Substitutions in a minibinder against a Choice-of-anchor E domain

The starting design is a helical minibinder of 77 residues, modelled against a Choice-of-anchor E domain-containing protein from Salinimicrobium. Every structure and binding outcome described here is computed, and none is measured.

Target sequence: MIKNITFSKIIGLTILCFSASFSALSQNTAVNFGELLNSPVTSSGQFSKNDVEELSGLIYDLNPTIFIGSSGYKILGEEAPVKAELSAGNFNRLSTANPGFNNVKLLKMKIESEADFNASFDLSRLQGFENLEYVFVECTFECSTTRIENMFSNIGNLKVLYIISTPE

Starting design: MSEFEKKMLEFAKEVAKIAPGKSLSEVEKIVEFLIEGQEPKDAVDNFVFWARYQLKNMDDEKREILRRRRKELLAAI

A model of the two together, with the target as the first chain:
């Protein structure tokens, strides 16, 4: 009786742990967007075909954008911004709400040097991003994928993606 | 128009010649948007980022075009 109960618990626990592990990994693992574009469809992953099409449009199409710079913000486009862009050194500016943040679906952040990884990228500190779905990191040098995968904290339900795009 | 802006528009023309499915007008609108929205270095880098996607099957010749134009533009800032 004890042996049978222990066996049943081990099997049930193993199945539950397996399912929990996949779910946690999906929520917390940054995705290589270059690889995602080369996959026809990710039927069981974080991203549907529609998600990939939406992401590509947000990243590459001409969208209403708020640019977050060291000296202030600039909004371009005829409609409320759906995209926000910044260099990593300006991340702390996202902690002060701006009306231009409300409709942003994708935040694009550029990492230009190893030193940029020394900042704290706590996503719970974002203020006013009521509709944010995607955090997209462009690394412009041969940065470590491990550094990118570990750079954010408090990701919540946000989908984190990256590309390594060296200029030379 | 500044020397930087002239060089960015010449870069746009070169990209438009080799980017499938993009007209010169479409590429020029991207360049104008980036120049208006960002500092010159960031505008150059973001245009190269966009162009790499539009050029599709990247080869050494396309990489050399992008590298040469980026270097030229950064020197003109």
């Amino acid at each position: 009786m004890i042996k049978n109960i222990t066996f049943s618990k081990i099997i049930g626990l193993t199945i539950l742990c397996f399912s929990a592990s996949f779910s946690a990994l999906s929520q917390n693992t940054a995705v290589n967007f270059g690889e995602l574009l080369n996959s026809p469809v990710t039927s069981s992953g974080q991203f549907s075909k529609n998600d990939v099409e939406e992401l590509s449009g947000l990243i590459y199409d001409l969208n209403p954008t708020i640019f977050i710079g060291s000296s202030g913000y600039k909004i371009l486009g005829e409609e409320a911004p759906v995209k926000a862009e910044l260099s990593a050194g300006n991340f702390n500016r996202l902690s002060t709400a701006n009306p231009g943040f409300n409709n942003v679906k994708l935040l694009k952040m550029k990492i230009e040097s190893e030193a940029d990884f020394n900042a704290s990228f706590d996503l719970s500190r974002l203020q006013g991003f009521e509709n944010l779905e995607y955090v997209f990191v462009e690394c412009t040098f041969e940065c470590s994928t491990t550094r990118i995968e570990n750079m954010f904290s408090n990701i919540g339900n946000l989908k984190v993606l990256y590309i390594i795009s060296t200029p030379e | 128009m500044s020397e930087f802006e002239k060089k960015m528009l010449e870069f746009a023309k070169e990209v438009a010649k080799i980017a499938p499915g993009k007209s010169l007008s479409e590429v020029e609108k991207i360049v104008e948007f980036l120049i208006e929205g960002q500092e010159p270095k960031d505008a150059v880098d973001n245009f190269v980022f966009w162009a790499r996607y539009q050029l599709k099957n990247m080869d050494d010749e396309k990489r050399e075009i992008l590298r040469r134009r980026r270097k030229e533009l950064l020197a003109a800032i």

Binder helix 2 lays I30, F33 and E36 across a largely nonpolar patch formed by target L62, T65, F67 and L76, with Q38 following in a loop. On helix 3, binder F49 sits among target I59, Y60, F136, E138 and I163, while W50 and Y53 also meet Y60. Binder K41 and D42 form salt bridges with target E112 and K110. On helix 4, binder R67 and R70 reach the target's tail at E168 and P167. Each variant is compared with the parent, the best design up to that point.

1. What does F33Q do in binder helix 2? Result: The modelled interaction gets much weaker. Phenylalanine covers target L62, T65, F67 and L76, whereas glutamine keeps only the leucines. Binder E36 also leaves target L76, and W50 loses its hydrogen bond to the target's Y60 backbone. A polar amide is probably a poor substitute for a broad ring on this surface.

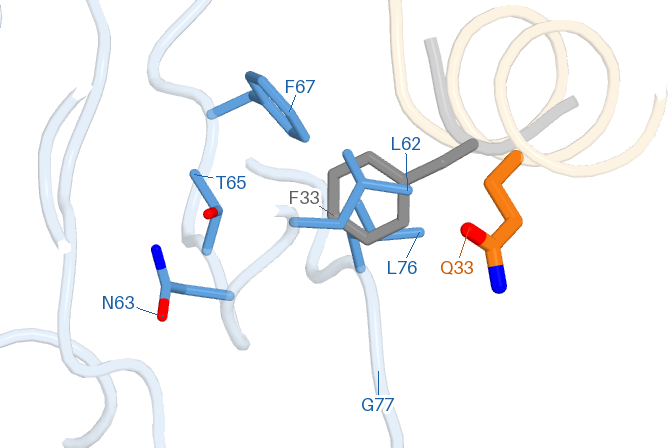
Binder F33Q near target L62, T65, F67 and L76, with the old side chain gray, the new one orange and target residues blue. Only one of the repeated predictions is pictured each time, with dashes for its possible hydrogen bonds; some don't hold up in repeat predictions, and the text doesn't count them.

2. How do D42E and Y53R fare together in helix 3? Result: The pair is predicted to impair binding severely. In the parent, D42 pairs with target K110 and Y53 rests against target L37 and Y60. The variant cannot be placed reliably, so its contacts are unknown. Lengthening the acid or bringing charge to a nonpolar site could each be responsible.

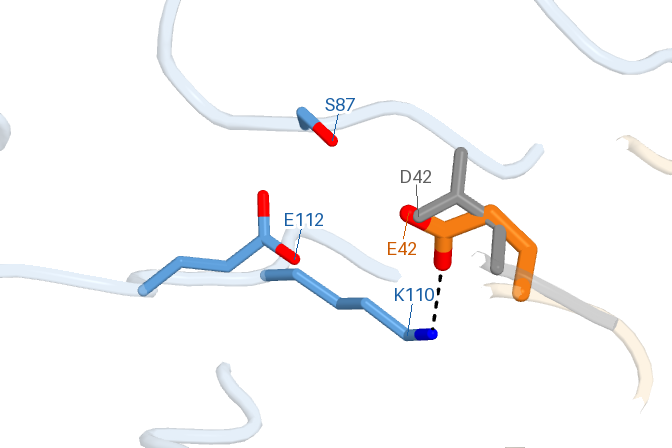
Binder D42E with target S87, K110 and E112.

3. What follows from Q38L in the loop, combined with K62A in helix 4? Result: Affinity is expected to fall sharply. Leucine still meets target F67, as glutamine does, and binder position 62 has no lasting target contact in either form. Elsewhere, binder F33, E36 and F49 lose target T65, L76 and I163, respectively. This suggests a shift in seating, though neither substitution can be singled out.

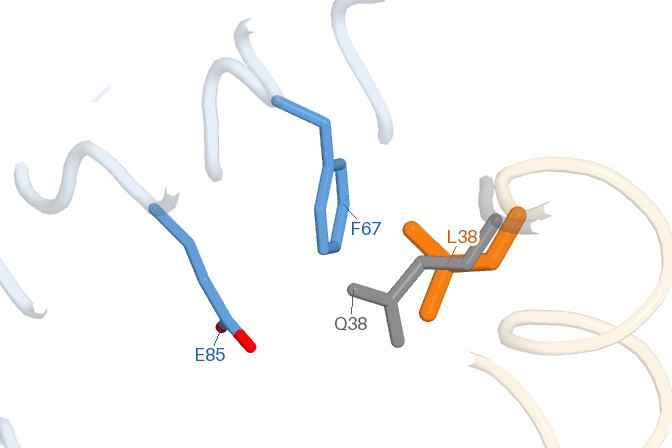
Binder Q38L with target F67 and E85.

4. And Q38F on its own? Result: This variant is predicted to impair binding greatly. The parent's glutamine lies against target F67, but with phenylalanine no dependable binding mode emerges. Although aromatic rings can pair well, this loop position may suit a flexible, polar side chain better than a hydrophobic one.

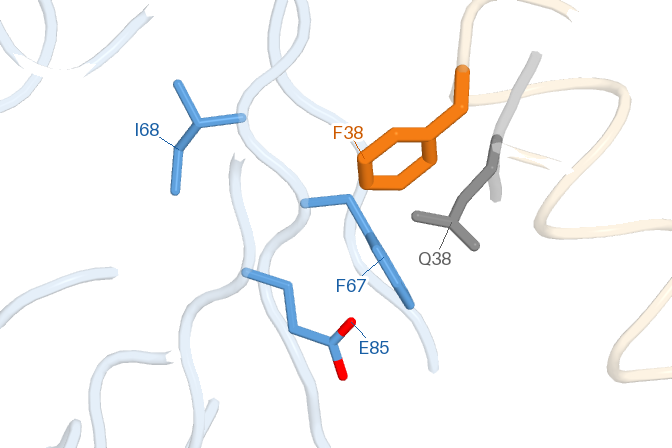
Binder Q38F with target F67, I68 and E85.

5. What happens with Q54H in helix 3 plus R70E in helix 4? Result: The modelled interaction gets weaker. Binder Q54 only grazes target Y60 and R70 leans on target P167, while neither replacement holds a contact. Reversing the charge near the target's acidic E168 may contribute, but the histidine's share is unknown.

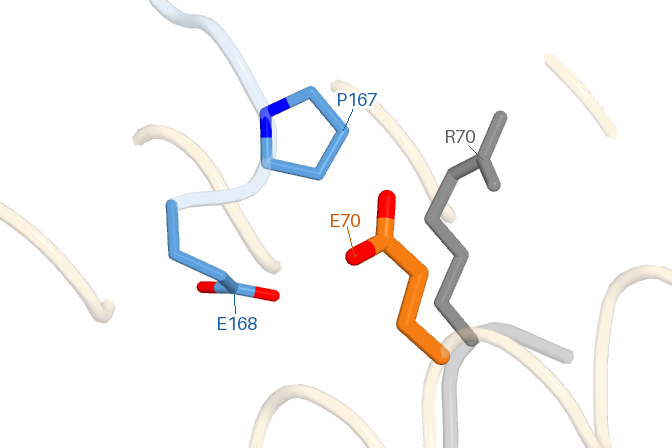
Binder R70E with target P167 and E168.

6. How does helix 2 respond to K29Y? Result: The substitution is expected to reduce affinity. Tyrosine makes fuller contact with target L62, which lysine merely brushes. However, binder F33 loses target T65, and W50 loses both its packing and its hydrogen bond with target Y60. The added contact seems to come at the expense of more useful ones.

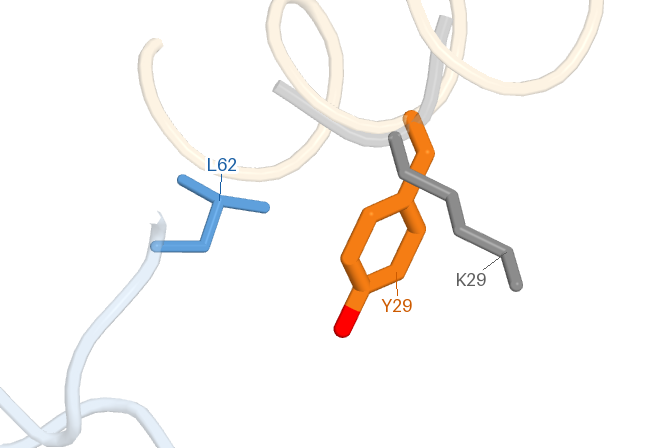
Binder K29Y with target L62.

7. What is the effect of R70M in helix 4? Result: The modelled interaction gets far weaker. Arginine lies against target P167, whereas the methionine variant has no trustworthy placement. Methionine is also long and flexible, so arginine's charged tip may matter. Charge alone is an incomplete explanation, since the variant containing R70E suffers less.

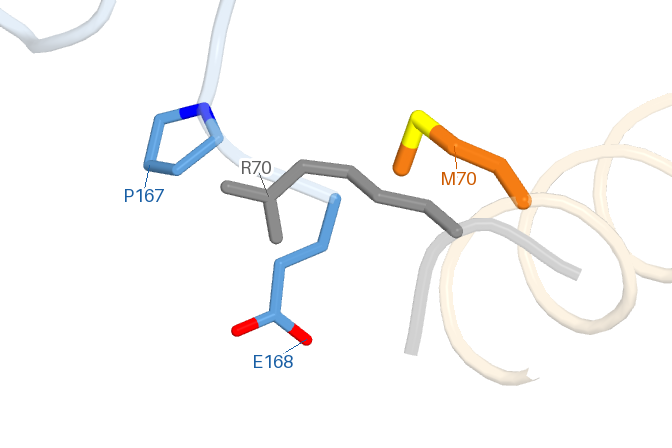
Binder R70M with target P167 and E168.

8. What comes of pairing E36F in helix 2 with F49K in helix 3? Result: A large drop in affinity is expected. In the parent, E36 touches target L76 and makes a backbone hydrogen bond with K74, while F49 fills the site around target I59, Y60, F136 and I163. The variant's position is too uncertain to assign contacts. Burying lysine's charge there is plausibly costly, but E36F may contribute too.

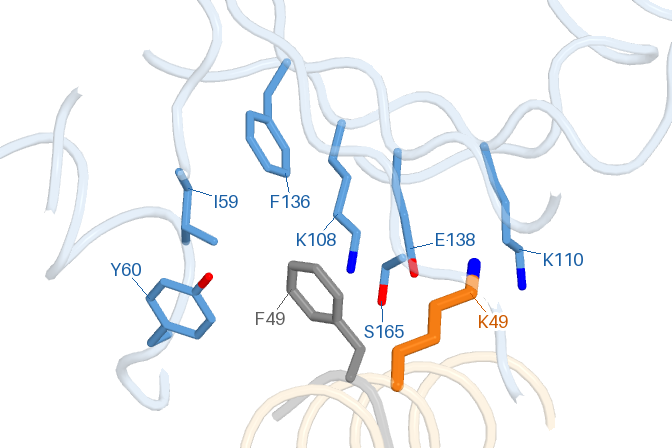
Binder F49K, overlaid on the parent's pose, with target I59, Y60, K108, K110, F136 and E138.

9. What does Y53G do in helix 3? Result: It is predicted to impair binding heavily. Tyrosine spans target L37 and Y60, while glycine loses L37 and scarcely reaches Y60. Removing the ring probably leaves nonpolar surface uncovered, and glycine also tends to destabilize helices.

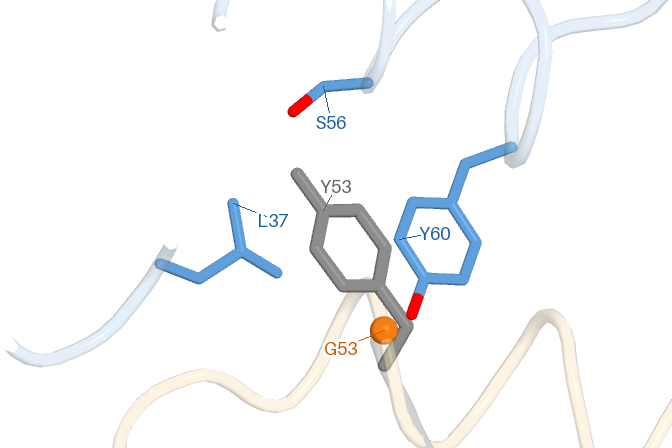
Binder Y53G with target L37, S56 and Y60.

10. How does R67Y play out in helix 4? Result: The modelled interaction gets stronger, and this variant becomes the parent. Arginine touches only target E168, while tyrosine also reaches P167. Binder F49 gains contact with target K108, and R52 gains a hydrogen bond to target S165. Aromatic rings sit well against proline, and the benefit may also come from better seating along the target's tail.

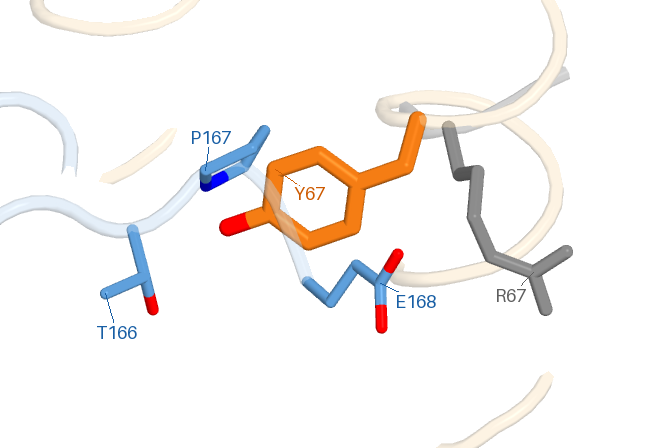
Binder R67Y with target T166, P167 and E168.

11. What about N46D in helix 3? Result: The substitution is predicted to improve binding and is carried forward alongside R67Y. Asparagine hydrogen-bonds to target E85, whereas the similarly sized aspartate forms salt bridges with target K108 and K110. Attraction to these lysines apparently outweighs the lost hydrogen bond and repulsion from nearby target E85 and E138.

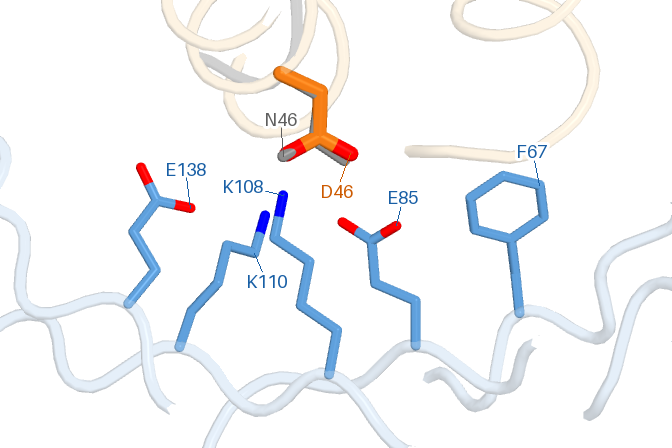
Binder N46D with target E85, K108, K110 and E138.

12. What does R70Y do in helix 4? Result: It is expected to reduce affinity substantially. Tyrosine meets target P167 just as arginine does, so the local contact does not explain the loss. Farther off, target K110 trades its salt bridge with binder D46 for one with D45, which may signal a less favorable alignment of helix 3.

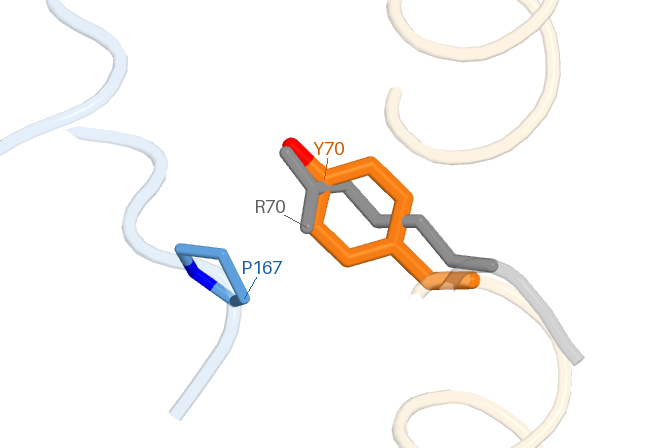
Binder R70Y with target P167.

13. How does Y53L fare in helix 3? Result: The modelled interaction gets much weaker. Tyrosine's contacts with target L37 and Y60 give way to a complex with no reliable arrangement. Leucine is hydrophobic and favors helices, so those properties seem insufficient. Together with the glycine and arginine variants, this suggests a need for tyrosine's shape and reach.

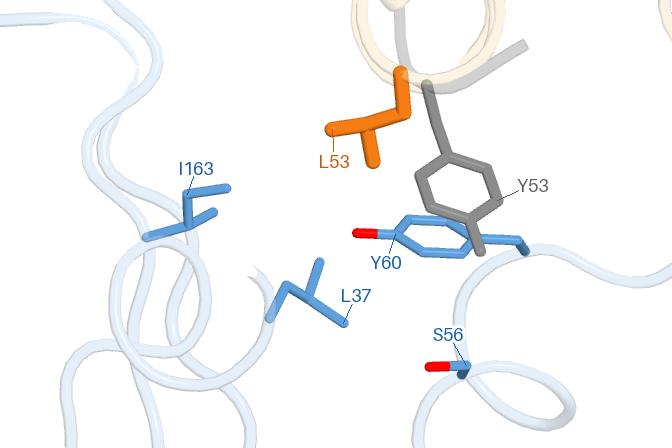
Binder Y53L with target L37, S56, Y60 and I163.

14. What follows from I30M in helix 2 together with Y67K in helix 4? Result: The pair is expected to enhance affinity, and both substitutions enter the parent. Methionine keeps isoleucine's contact with target L62. Lysine stays beside target E168 but gives up tyrosine's contact with P167. A more pliable side chain on L62, or a positive charge near E168, might help, but the contacts show no clear cause. A ring at binder position 67 is evidently not essential.

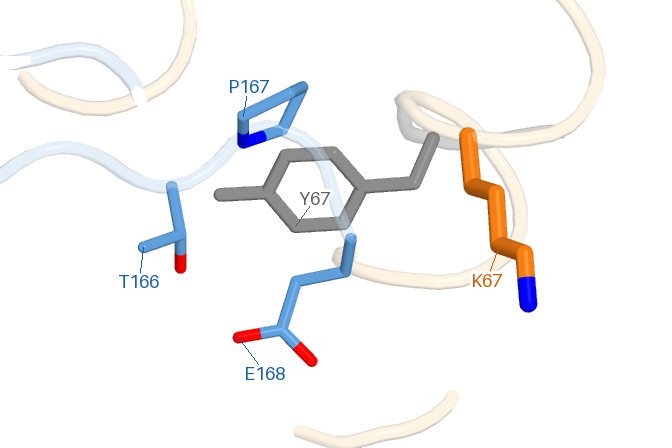
Binder Y67K with target T166, P167 and E168.

15. What happens with G37Y at the end of helix 2? Result: Binding is predicted to be greatly impaired. Tyrosine presses against target F67, K74 and L76, which glycine only skims, and binder F49 picks up target S165. Yet binder F33 loses target T65, E36 loses L76, and D46 loses its salt bridge to K108. The ring probably displaces its neighbors, or disturbs a backbone shape that glycine permits.

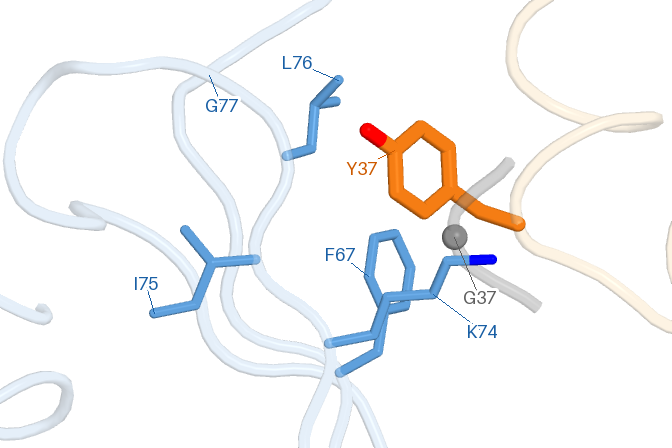
Binder G37Y with target F67, K74 and L76.

16. How do M30R and F33Y act together in helix 2? Result: The modelled interaction gets far weaker. Arginine retains methionine's contact with target L62 and adds a hydrogen bond to the target's Y60 backbone. Tyrosine keeps target L62 and L76 and bonds to the N63 backbone, but loses T65 and F67. Target K110 switches from binder D46 to D45 and now lies near the like charge of binder K41. The new hydrogen bonds seem not to repay these changes, though the two substitutions cannot be separated.

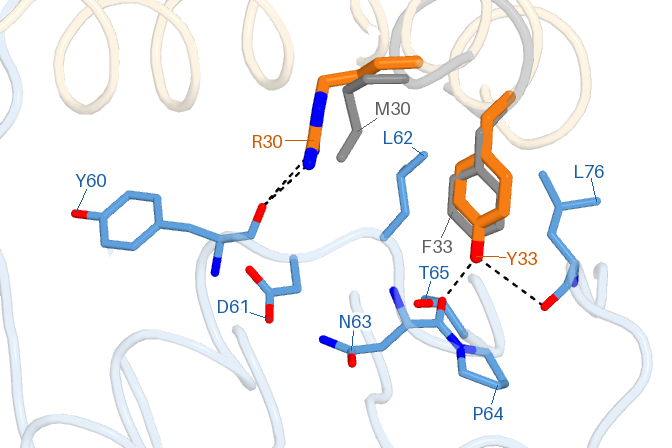
Binder F33Y and M30R with target Y60, L62, N63, T65 and L76.

The best design overall is variant 14, which differs from the start by I30M, N46D and R67K. Its interface is modelled with confidence, and it is predicted to bind far better than the starting design.

Final design: MSEFEKKMLEFAKEVAKIAPGKSLSEVEKMVEFLIEGQEPKDAVDDFVFWARYQLKNMDDEKREILKRRRKELLAAI

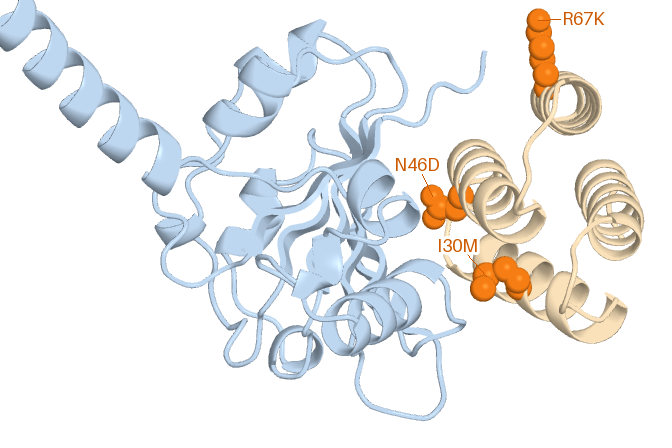
The final complex, with the target pale blue, the binder pale orange and side chains that differ from the start shown as orange spheres.

What does this target want from a binder? The predictions favor aromatic side chains on its nonpolar surfaces: binder F33 over target L62, T65, F67 and L76, and binder Y53 against target L37 and Y60. Binder F49 and W50 complete the packing around target Y60, although neither is tested alone. A nonpolar side chain at binder position 30, methionine in the final design, covers target L62.

Among charged groups, the predictions favor aspartate at binder position 46, facing target K108 and K110, with the salt bridges of binder K41 and D42 retained. Along the target's tail, binder R52 supplies hydrogen bonds and arginine remains the preferred residue at position 70. Binder position 67 accommodates tyrosine or, alongside M30, lysine.

The predictions argue against shrinking the rings at binder positions 33 and 53, adding tyrosine at 29 or 37, or making Q38 hydrophobic. They favor keeping the established packing and salt bridges over gaining a contact that disrupts them.